# Minibinder design against a RusA family endodeoxyribonuclease

Target, a RusA family crossover junction endodeoxyribonuclease from Nitrospirota: MSAQELFLTLPIPPSINHQYATVNGRRILSSKGRHYKTTVAQLIMSTLTSSSLRSVLLENLHTHTLTLSVWFYFTSALRRDIDGGLKIAQDAICNAMEINDNRITTLHLYKAIDKDSPRMECALSIVQSSPLSRQKRKTAQRQSSQPSHFPFHRTRQ

Starting minibinder, 63 residues: MPRLRLIEDPPPEVRRLMERIGRRMLENFGDDDEVYLDLKYVYEDEEGNPLIEIEVRRRPRRQ

Structure prediction before any mutation:
Amino acid sequence: MSAQELFLTLPIPPSINHQYATVNGRRILSSKGRHYKTTVAQLIMSTLTSSSLRSVLLENLHTHTLTLSVWFYFTSALRRDIDGGLKIAQDAICNAMEINDNRITTLHLYKAIDKDSPRMECALSIVQSSPLSRQKRKTAQRQSSQPSHFPFHRTRQ
Amino acid sequence: MPRLRLIEDPPPEVRRLMERIGRRMLENFGDDDEVYLDLKYVYEDEEGNPLIEIEVRRRPRRQ
Repeated sequence: MSAQELFLTLPIPPSINHQYATVNGRRILSSKGRHYKTTVAQLIMSTLTSSSLRSVLLENLHTHTLTLSVWFYFTSALRRDIDGGLKIAQDAICNAMEINDNRITTLHLYKAIDKDSPRMECALSIVQSSPLSRQKRKTAQRQSSQPSHFPFHRTRQ
Repeated sequence: MPRLRLIEDPPPEVRRLMERIGRRMLENFGDDDEVYLDLKYVYEDEEGNPLIEIEVRRRPRRQ
């Protein structure tokens, strides 16, 4: 863990059809949606508690504009609701961190296939590095956390 | 003047995803007409998996 970035490995979020339910004419989180947000909060607290950089990281994340980077790893090429999955994950992270979502001013998104280890890797980082330093960090993180950059498979027409 | 600006010309499926995510992200900034989003198709690896980037920009104010 660094003083400038919170990195998380999360489960794949539930599909949009399973995240919300309608009760008395209102959209509320389903039990699966609530469980996902609780899981994210617990992972964040566990990660922060295990770090001697917790206080500095929290200060940085609360005082700077932020980049959210997301790597989806699905078991298959089936179409998934990536934007719905992104939203609940972002909401869960921002809620747990007590950060307004308008603090995120850059989003990076990848999607790839990993049949053996479906997951969603996320990095919440500050926007203060030079463009070169930021590029080097993102490249190194991708190389160290997975073999390549696999967002979308281009379909043949 | 578009509030979502495509920087590259991505495949249609990628473009639609970028635009959906961009519209949702733009909502975080309310009706601020000086805010716009760059939707960028950064690169594509050997297997055809693209990297996309969405960046919040602000138009300079005039005197």

The site combined a target strand with a neighboring, largely helical surface. In the starting design, binder strand 2 ran alongside the target strand, with I52, I54 and V56 making backbone hydrogen bonds to target L109, L107 and T105, respectively. Binder L51 rested against target Y110, and binder E53 hydrogen-bonded to target H108.

Binder helix 1 covered the rest. Its L17 touched target I82, while its R20, I21 and R24 gathered around target D83, with R20 forming a salt bridge. Farther along, binder M25 met target T105, and binder N28 and F29 lay against the target's D101–N102 patch.

All structures and outcomes here came from computational prediction rather than measurement, and real binding may differ. Each trial was made on, and compared with, the current lead, meaning the best design up to that point.

1. E34→R, in a binder loop, was favored by the calculation and became the current lead. Neither glutamate nor arginine kept a stable contact with the target. The binder's pose shifted, however, so that its R24 gained a salt bridge with target D83 and its N49 came against target K111. The charge reversal presumably acted indirectly.

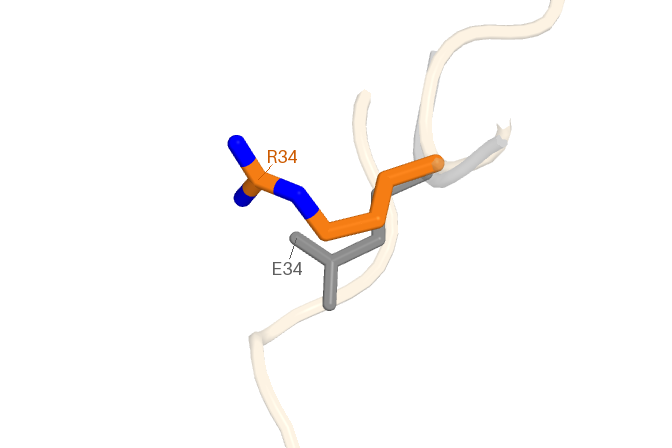
Binder E34→R with the old binder overlaid on the new pose and no target residue near enough to draw; close-ups show old side chains in gray, new ones in orange and target residues in blue. Each close-up shows one of several predicted models, with close polar atoms joined by dashes; some don't hold up in repeat predictions, and the text doesn't count them.

2. V42→W in binder strand 1, with I52→V and I54→Y in strand 2, had a strongly negative predicted effect. The isoleucines had paired with and packed against target L109 and L107, whereas V42 had no regular partner on the target. The variant could not be placed with confidence. Changing side-chain sizes along the paired strand may have spoiled its fit, but no single mutation could be blamed.

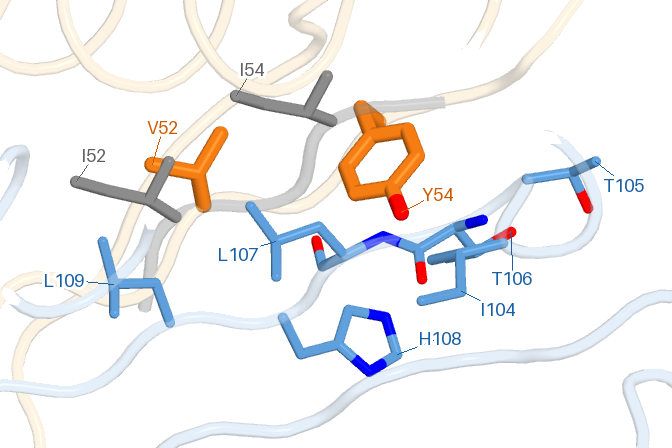
Binder I54→Y and I52→V, overlaid on the earlier pose beside target residues I104 through L109.

3. L37→Y, in binder strand 1, was strongly disfavored by the calculation. Neither residue engaged the target steadily, but the pose moved and binder M25 lost the packing against target I104 that it had in the current lead. The larger ring may have disturbed the binder's own fold; the contacts alone did not explain so large a drop.

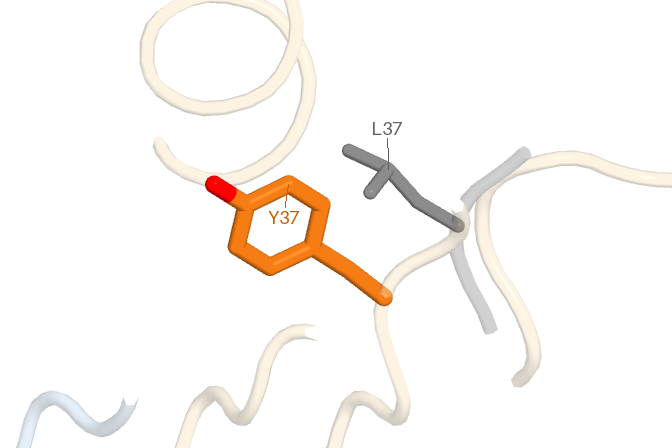
Binder L37→Y, with no target residue close enough to be shown.

4. P2→E left the prediction essentially unchanged. This position, in the loop at the binder's N-terminus, had no lasting contact with the target before or after, which was consistent with its tolerating a very different side chain. The mutation was not carried forward.

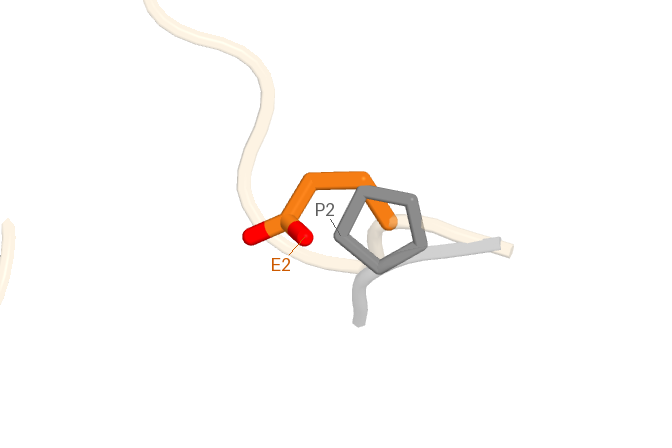
Binder P2→E, with no target residue within drawing range.

5. For M25→I, in binder helix 1, the predicted effect was strongly negative. Methionine had lain against target I104, T105 and L107; isoleucine kept only L107 and added target L86. As the pose changed, binder I21 moved from target L86 to I82, and binder L17 and N28 lost target I82 and D101, respectively. A long, flexible side chain probably suited this spot better than one that branches next to the backbone.

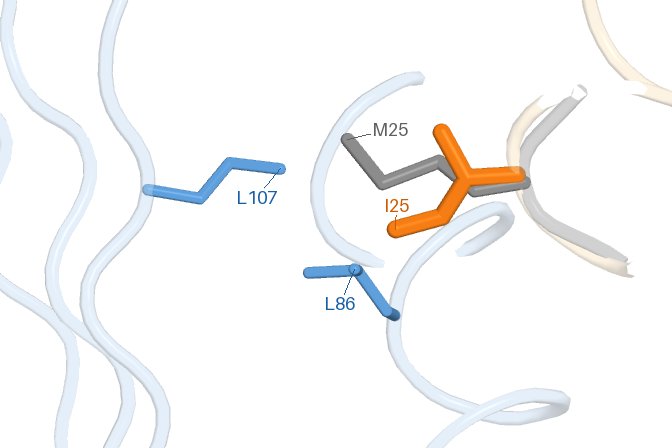
Binder M25→I near target L86 and L107, with the old binder overlaid on the new pose.

6. R24→S, also in helix 1, was neither favored nor disfavored, and the current lead stayed. Arginine had made a salt bridge with target D83, hydrogen-bonded to its backbone and leaned on target K87. In the shifted pose, serine only grazed K87. Those arginine contacts therefore seemed dispensable in this design, however convincing they looked.

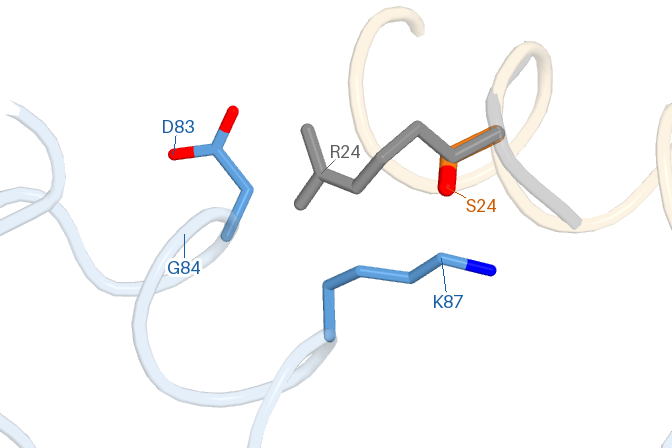
Binder R24→S beside target D83, G84 and K87.

7. The calculation disfavored F29→N in binder helix 1. The phenyl ring had rested on target N102, which asparagine scarcely reached. The pose also moved, and binder M25 lost target I104. Although N102 is polar, a broad hydrophobic side chain appeared to cover this patch better than a small amide did.

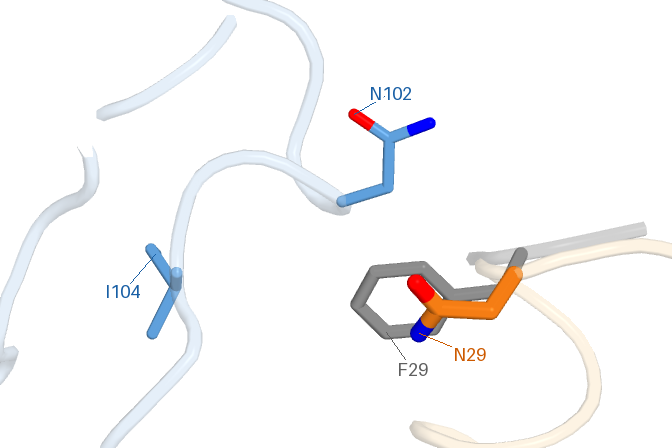
Binder F29→N with target N102 and I104.

8. R20→Y in helix 1 and I52→K in strand 2 together had a large negative predicted effect. Binder R20 had formed a salt bridge with target D83, and binder I52 had paired with and packed against target L109. No reliable pose emerged for the variant. One mutation removed a complementary charge and the other put a charge beside a hydrophobic residue, and this trial alone could not separate them.

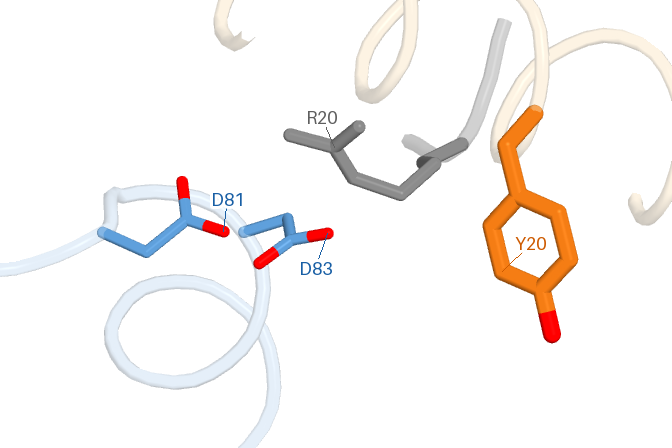
Binder R20→Y, overlaid on the earlier pose near target D81 and D83.

9. N28→D in helix 1, combined with E47→V in a loop, was heavily disfavored. Binder N28 had touched target D101 and N102. Aspartate gained a hydrogen bond to target Q90 but held its negative charge close to D101, a plausible source of repulsion. The binder also lost the R24 salt bridge to target D83 and the M25 contact with target I104. Position 47 had no steady target contact in either form, though a contribution from it could not be excluded.

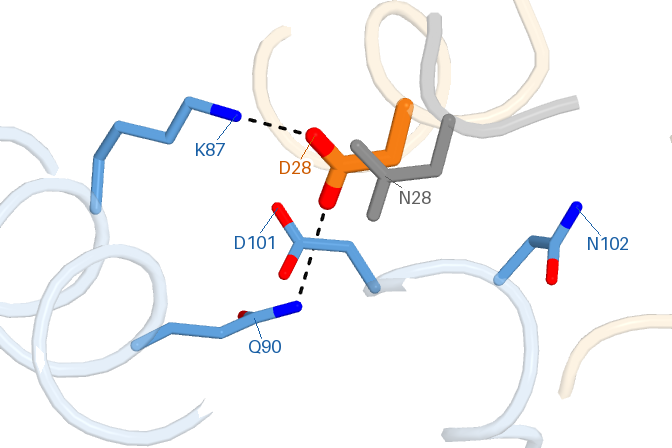
Binder N28→D among target K87, Q90, D101 and N102.

10. I52→W, in strand 2, had a negative predicted effect. Tryptophan preserved the backbone hydrogen bond and packing with target L109 and also reached target I82 and K111. In the altered pose, binder N49 and P50 gained hydrogen bonds to target Y110 and K111, while binder I21, N49 and V56 lost their packing against target L86, K111 and T105, respectively. The bulky ring seemed to win local contacts at the expense of the fit elsewhere.

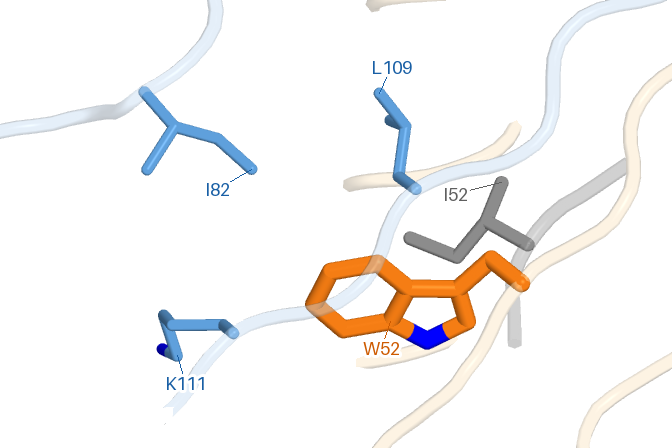
Binder I52→W with target I82, L109 and K111.

11. I52→K on its own was strongly disfavored by the calculation. Where isoleucine had sat against target L109, the lysine variant gave no trustworthy pose. Lysine can make the same backbone hydrogen bonds, so the likely problem was its charge in a hydrophobic setting. This mutation was enough to produce an outcome like that of trial 8, leaving the effect of R20→Y unknown.

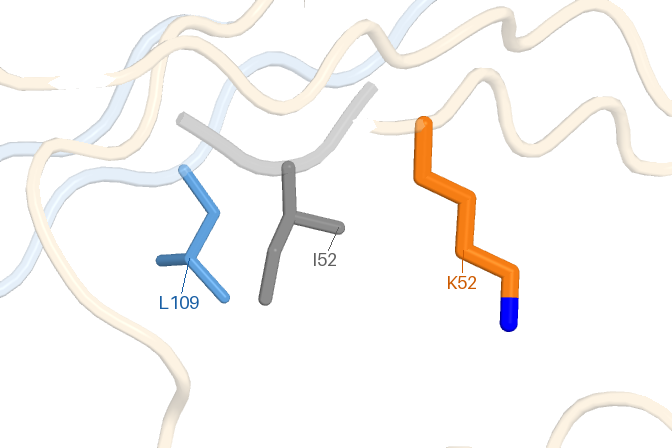
Binder I52→K, overlaid on the earlier pose next to target L109.

12. The predicted effect of R20→H with N28→Y, both in helix 1, was strongly negative. Histidine made only glancing contact with target D83, in place of arginine's salt bridge. Tyrosine left target D101 and N102 to lie against target K87 and Q90, hydrogen-bonding to Q90 and D91. The binder shifted, its L17 losing target I82 and its I21 trading target D83 and L86 for I82. The new hydrogen bonds apparently did not offset the losses, though either mutation could have been responsible.

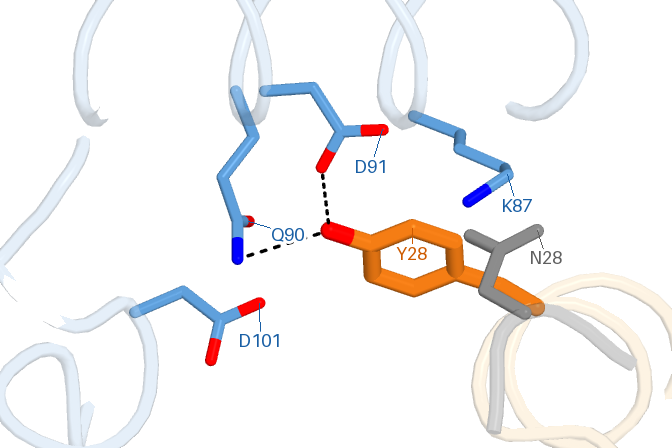
Binder N28→Y near target K87, Q90, D91 and D101, with the old binder overlaid on the new pose.

13. R24→Y, in helix 1, was disfavored. Tyrosine stayed against target K87 but gave up arginine's interactions with target D83, and the pose moved. Serine had lost those same interactions without penalty in trial 6, so the cost more likely came from accommodating a rigid aromatic ring than from the missing salt bridge.

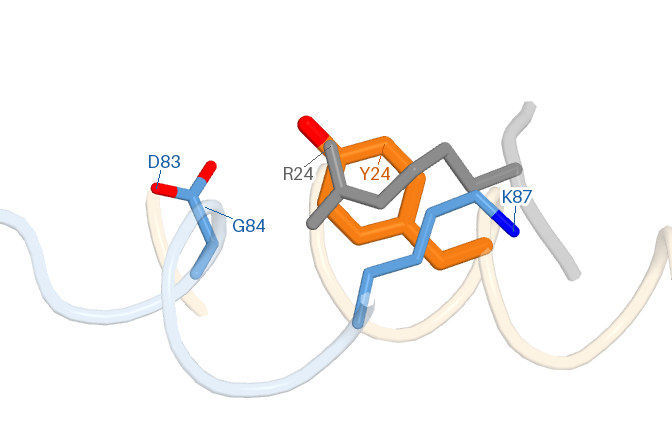
Binder R24→Y beside target D83, G84 and K87.

14. L39→Y in strand 1 and E55→Q in strand 2 had a positive predicted effect, and both joined E34→R in the current lead. Binder E55 had only brushed target T105 and T106, whereas glutamine, whose neutral amide can both donate and accept, hydrogen-bonded to T106. Position 39 had no stable target contact before or after. With a shift in pose, binder N49 gained a hydrogen bond to target Y110, and binder P50 extended the backbone pairing to target K111. Binder M25 exchanged target I104 for T106, while binder I21 and N49 lost their packing against target D83 and K111. Better strand pairing may explain the gain, but neither mutation was tested alone.

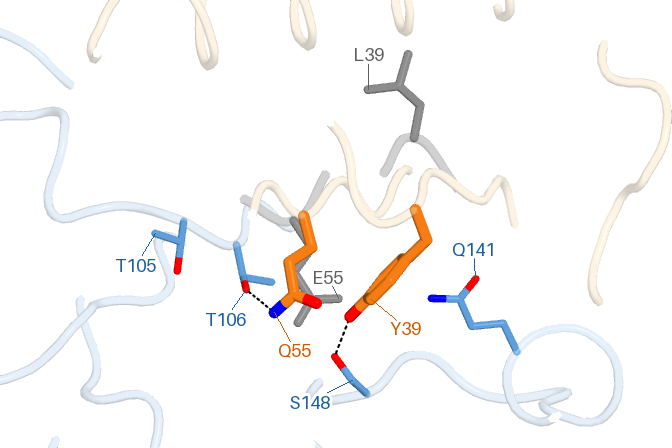
Binder E55→Q and L39→Y with target T105, T106, Q141 and S148, the old binder overlaid on the new pose.

15. N28→R and F29→S in helix 1, plus Y43→L in strand 1, were strongly disfavored as a set. Arginine formed salt bridges with target D91 and D101 but also approached the positive charge of target K87. Serine hardly reached target N102, where the phenyl ring had rested, and leucine lost tyrosine's contact with target P147. The pose moved, and binder N49 lost its hydrogen bond to target Y110. Removing the aromatic rings may have outweighed the new salt bridges, in keeping with trial 7, although the mutations were not separated.

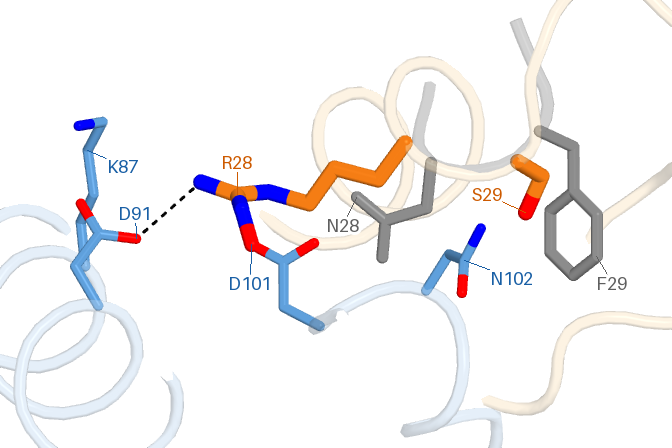
Binder N28→R and F29→S near target K87, D91, D101 and N102, with the old binder overlaid on the new pose.

16. For L51→I, in strand 2, the predicted effect was negative. Leucine had contacted target Y110 and F150, and isoleucine retained only Y110. The binder shifted, losing the backbone hydrogen bond from its P50 to target K111 and the contact of its L17 with target I82. Since leucine and isoleucine are isomers, the difference probably lay in shape, with leucine's more distant branch better placed to reach both rings.

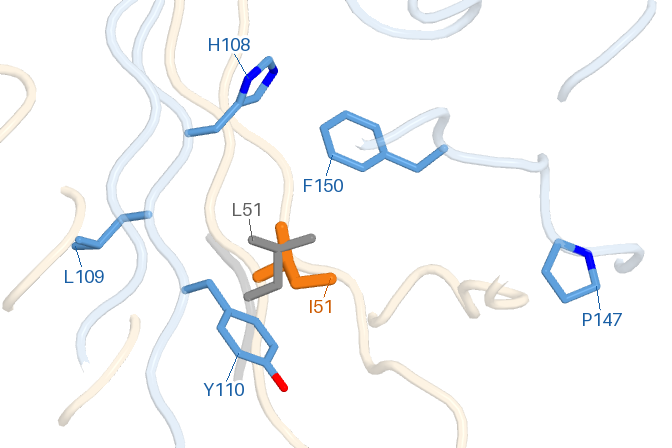
Binder L51→I among target H108, L109, Y110, P147 and F150.

17. The calculation strongly disfavored the combination of M1→R at the N-terminus, Y39→F in strand 1 and N49→S in strand 2. Binder N49 had hydrogen-bonded to target Y110 and packed against Y110 and A112; serine bonded to the backbone of target K111 instead. Arginine lost methionine's faint contact with target F152, and position 39 still had no steady partner. In the new pose, binder I21 and I54 gained some packing, but binder D45 and P50 lost their hydrogen bonds to target Y110 and K111. Disruption around Y110 was a plausible cause, though it could not be assigned to one mutation.

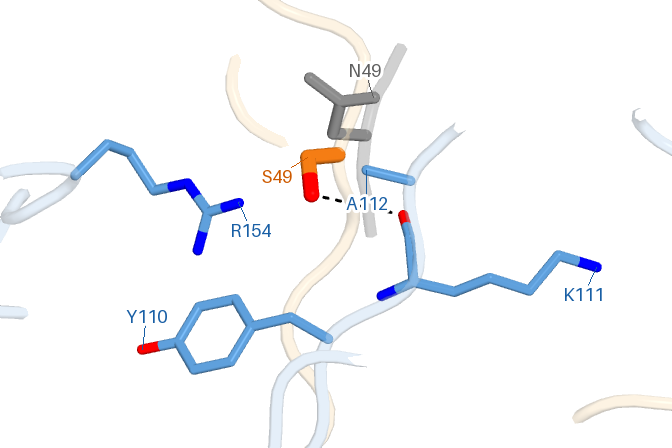
Binder N49→S near target Y110, K111, A112 and R154, with the old binder overlaid on the new pose.

18. L17→R in helix 1, V35→D in a loop and D38→I in strand 1 were favored by the calculation, and all three entered the current lead. Arginine kept leucine's packing against target I82 and added a salt bridge with target D83, despite lying near the like charge of target K111. Its aliphatic stem and charged tip seemed suited to adjacent hydrophobic and acidic residues. Binder M25, F29 and L51 gained contacts with target I104, T105 and L109, respectively, while binder Q55 lost its hydrogen bond to target T106 and binder V56 its packing against target T105. Positions 35 and 38 had no lasting target contact in either form but may have helped through the fold, so the credit belonged to the set.

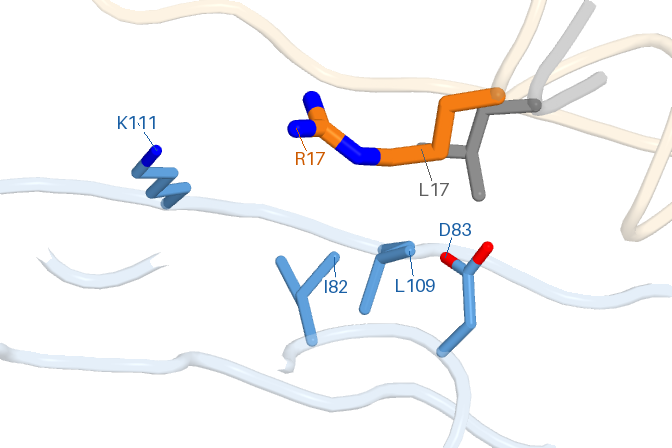
Binder L17→R with target I82, D83, L109 and K111.

19. M1→E at the N-terminus, with V56→A and R57→S in strand 2, had a strongly negative predicted effect and was not kept. Binder M1 had rested on target F152, binder V56 had paired with the backbone of target T105, and binder R57 had no consistent target contact. The variant's placement was too uncertain to interpret. Alanine favors strands less than valine does and may have loosened this end of the pairing, but the cause was not isolated.

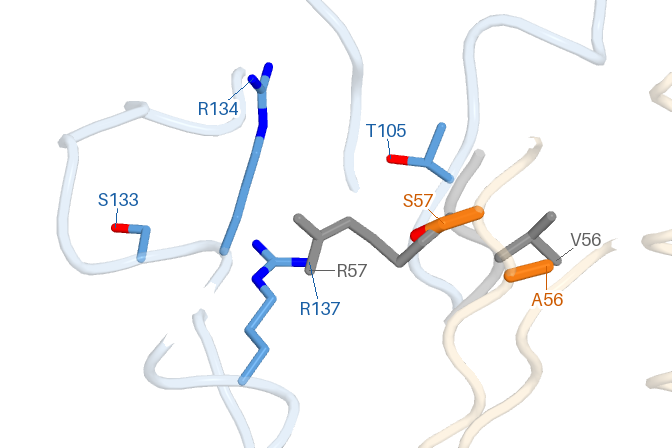
Binder R57→S and V56→A, overlaid on the earlier pose with target T105, S133, R134 and R137.

The best design overall came from trial 18 and carried E34→R, L39→Y, E55→Q, L17→R, V35→D and D38→I. It was strongly favored over the starting design, and its interface was predicted with confidence.

Final sequence: MPRLRLIEDPPPEVRRRMERIGRRMLENFGDDDRDYLIYKYVYEDEEGNPLIEIQVRRRPRRQ

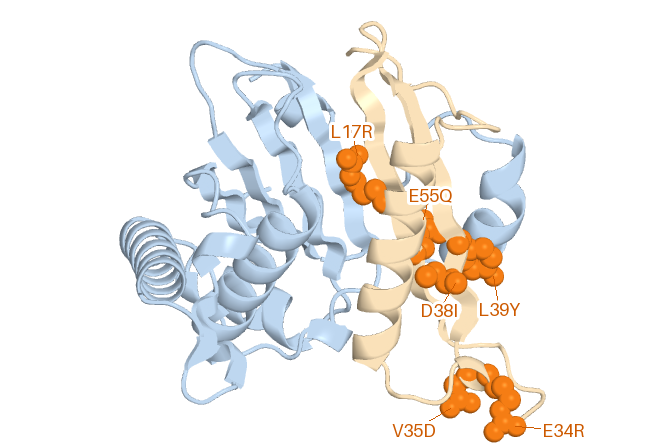
The whole final complex, with the target in pale blue, the binder in pale orange and side chains that differ from the start as orange spheres.

Against this target, the predictions favored a binder strand paired along target T105 to K111, through the backbones of binder P50, I52, I54 and V56. Binder position 52 did best with a medium-sized hydrophobic residue, isoleucine being preferred to tryptophan and, by a wide margin, to lysine. At position 51, leucine suited target Y110 and F150 better than isoleucine. The favored design also had binder D45 and N49 hydrogen-bonded to target Y110 and a neutral Q55 beside target T106, although their separate contributions were not established.

On binder helix 1, the predictions favored flexible methionine at 25 against target I104 to L107 and phenylalanine at 29 against target N102. Evidence from combined mutations also pointed to arginines at 17 and 20 near target D83, and to small, neutral asparagine at 28 beside target D101. Binder position 24 accepted arginine or serine but fared worse with tyrosine.

The changes to avoid, by these predictions, were a positive charge or great bulk at binder position 52, branching next to the backbone at 25 or 51, loss of the ring at 29 and probably a negative charge facing target D101. Positions without steady target contacts also mattered, with arginine favored at binder position 34 and tyrosine strongly disfavored at 37. Extra hydrogen bonds or salt bridges were no guarantee of a better prediction, which seemed to depend on keeping the helix and the strand seated together.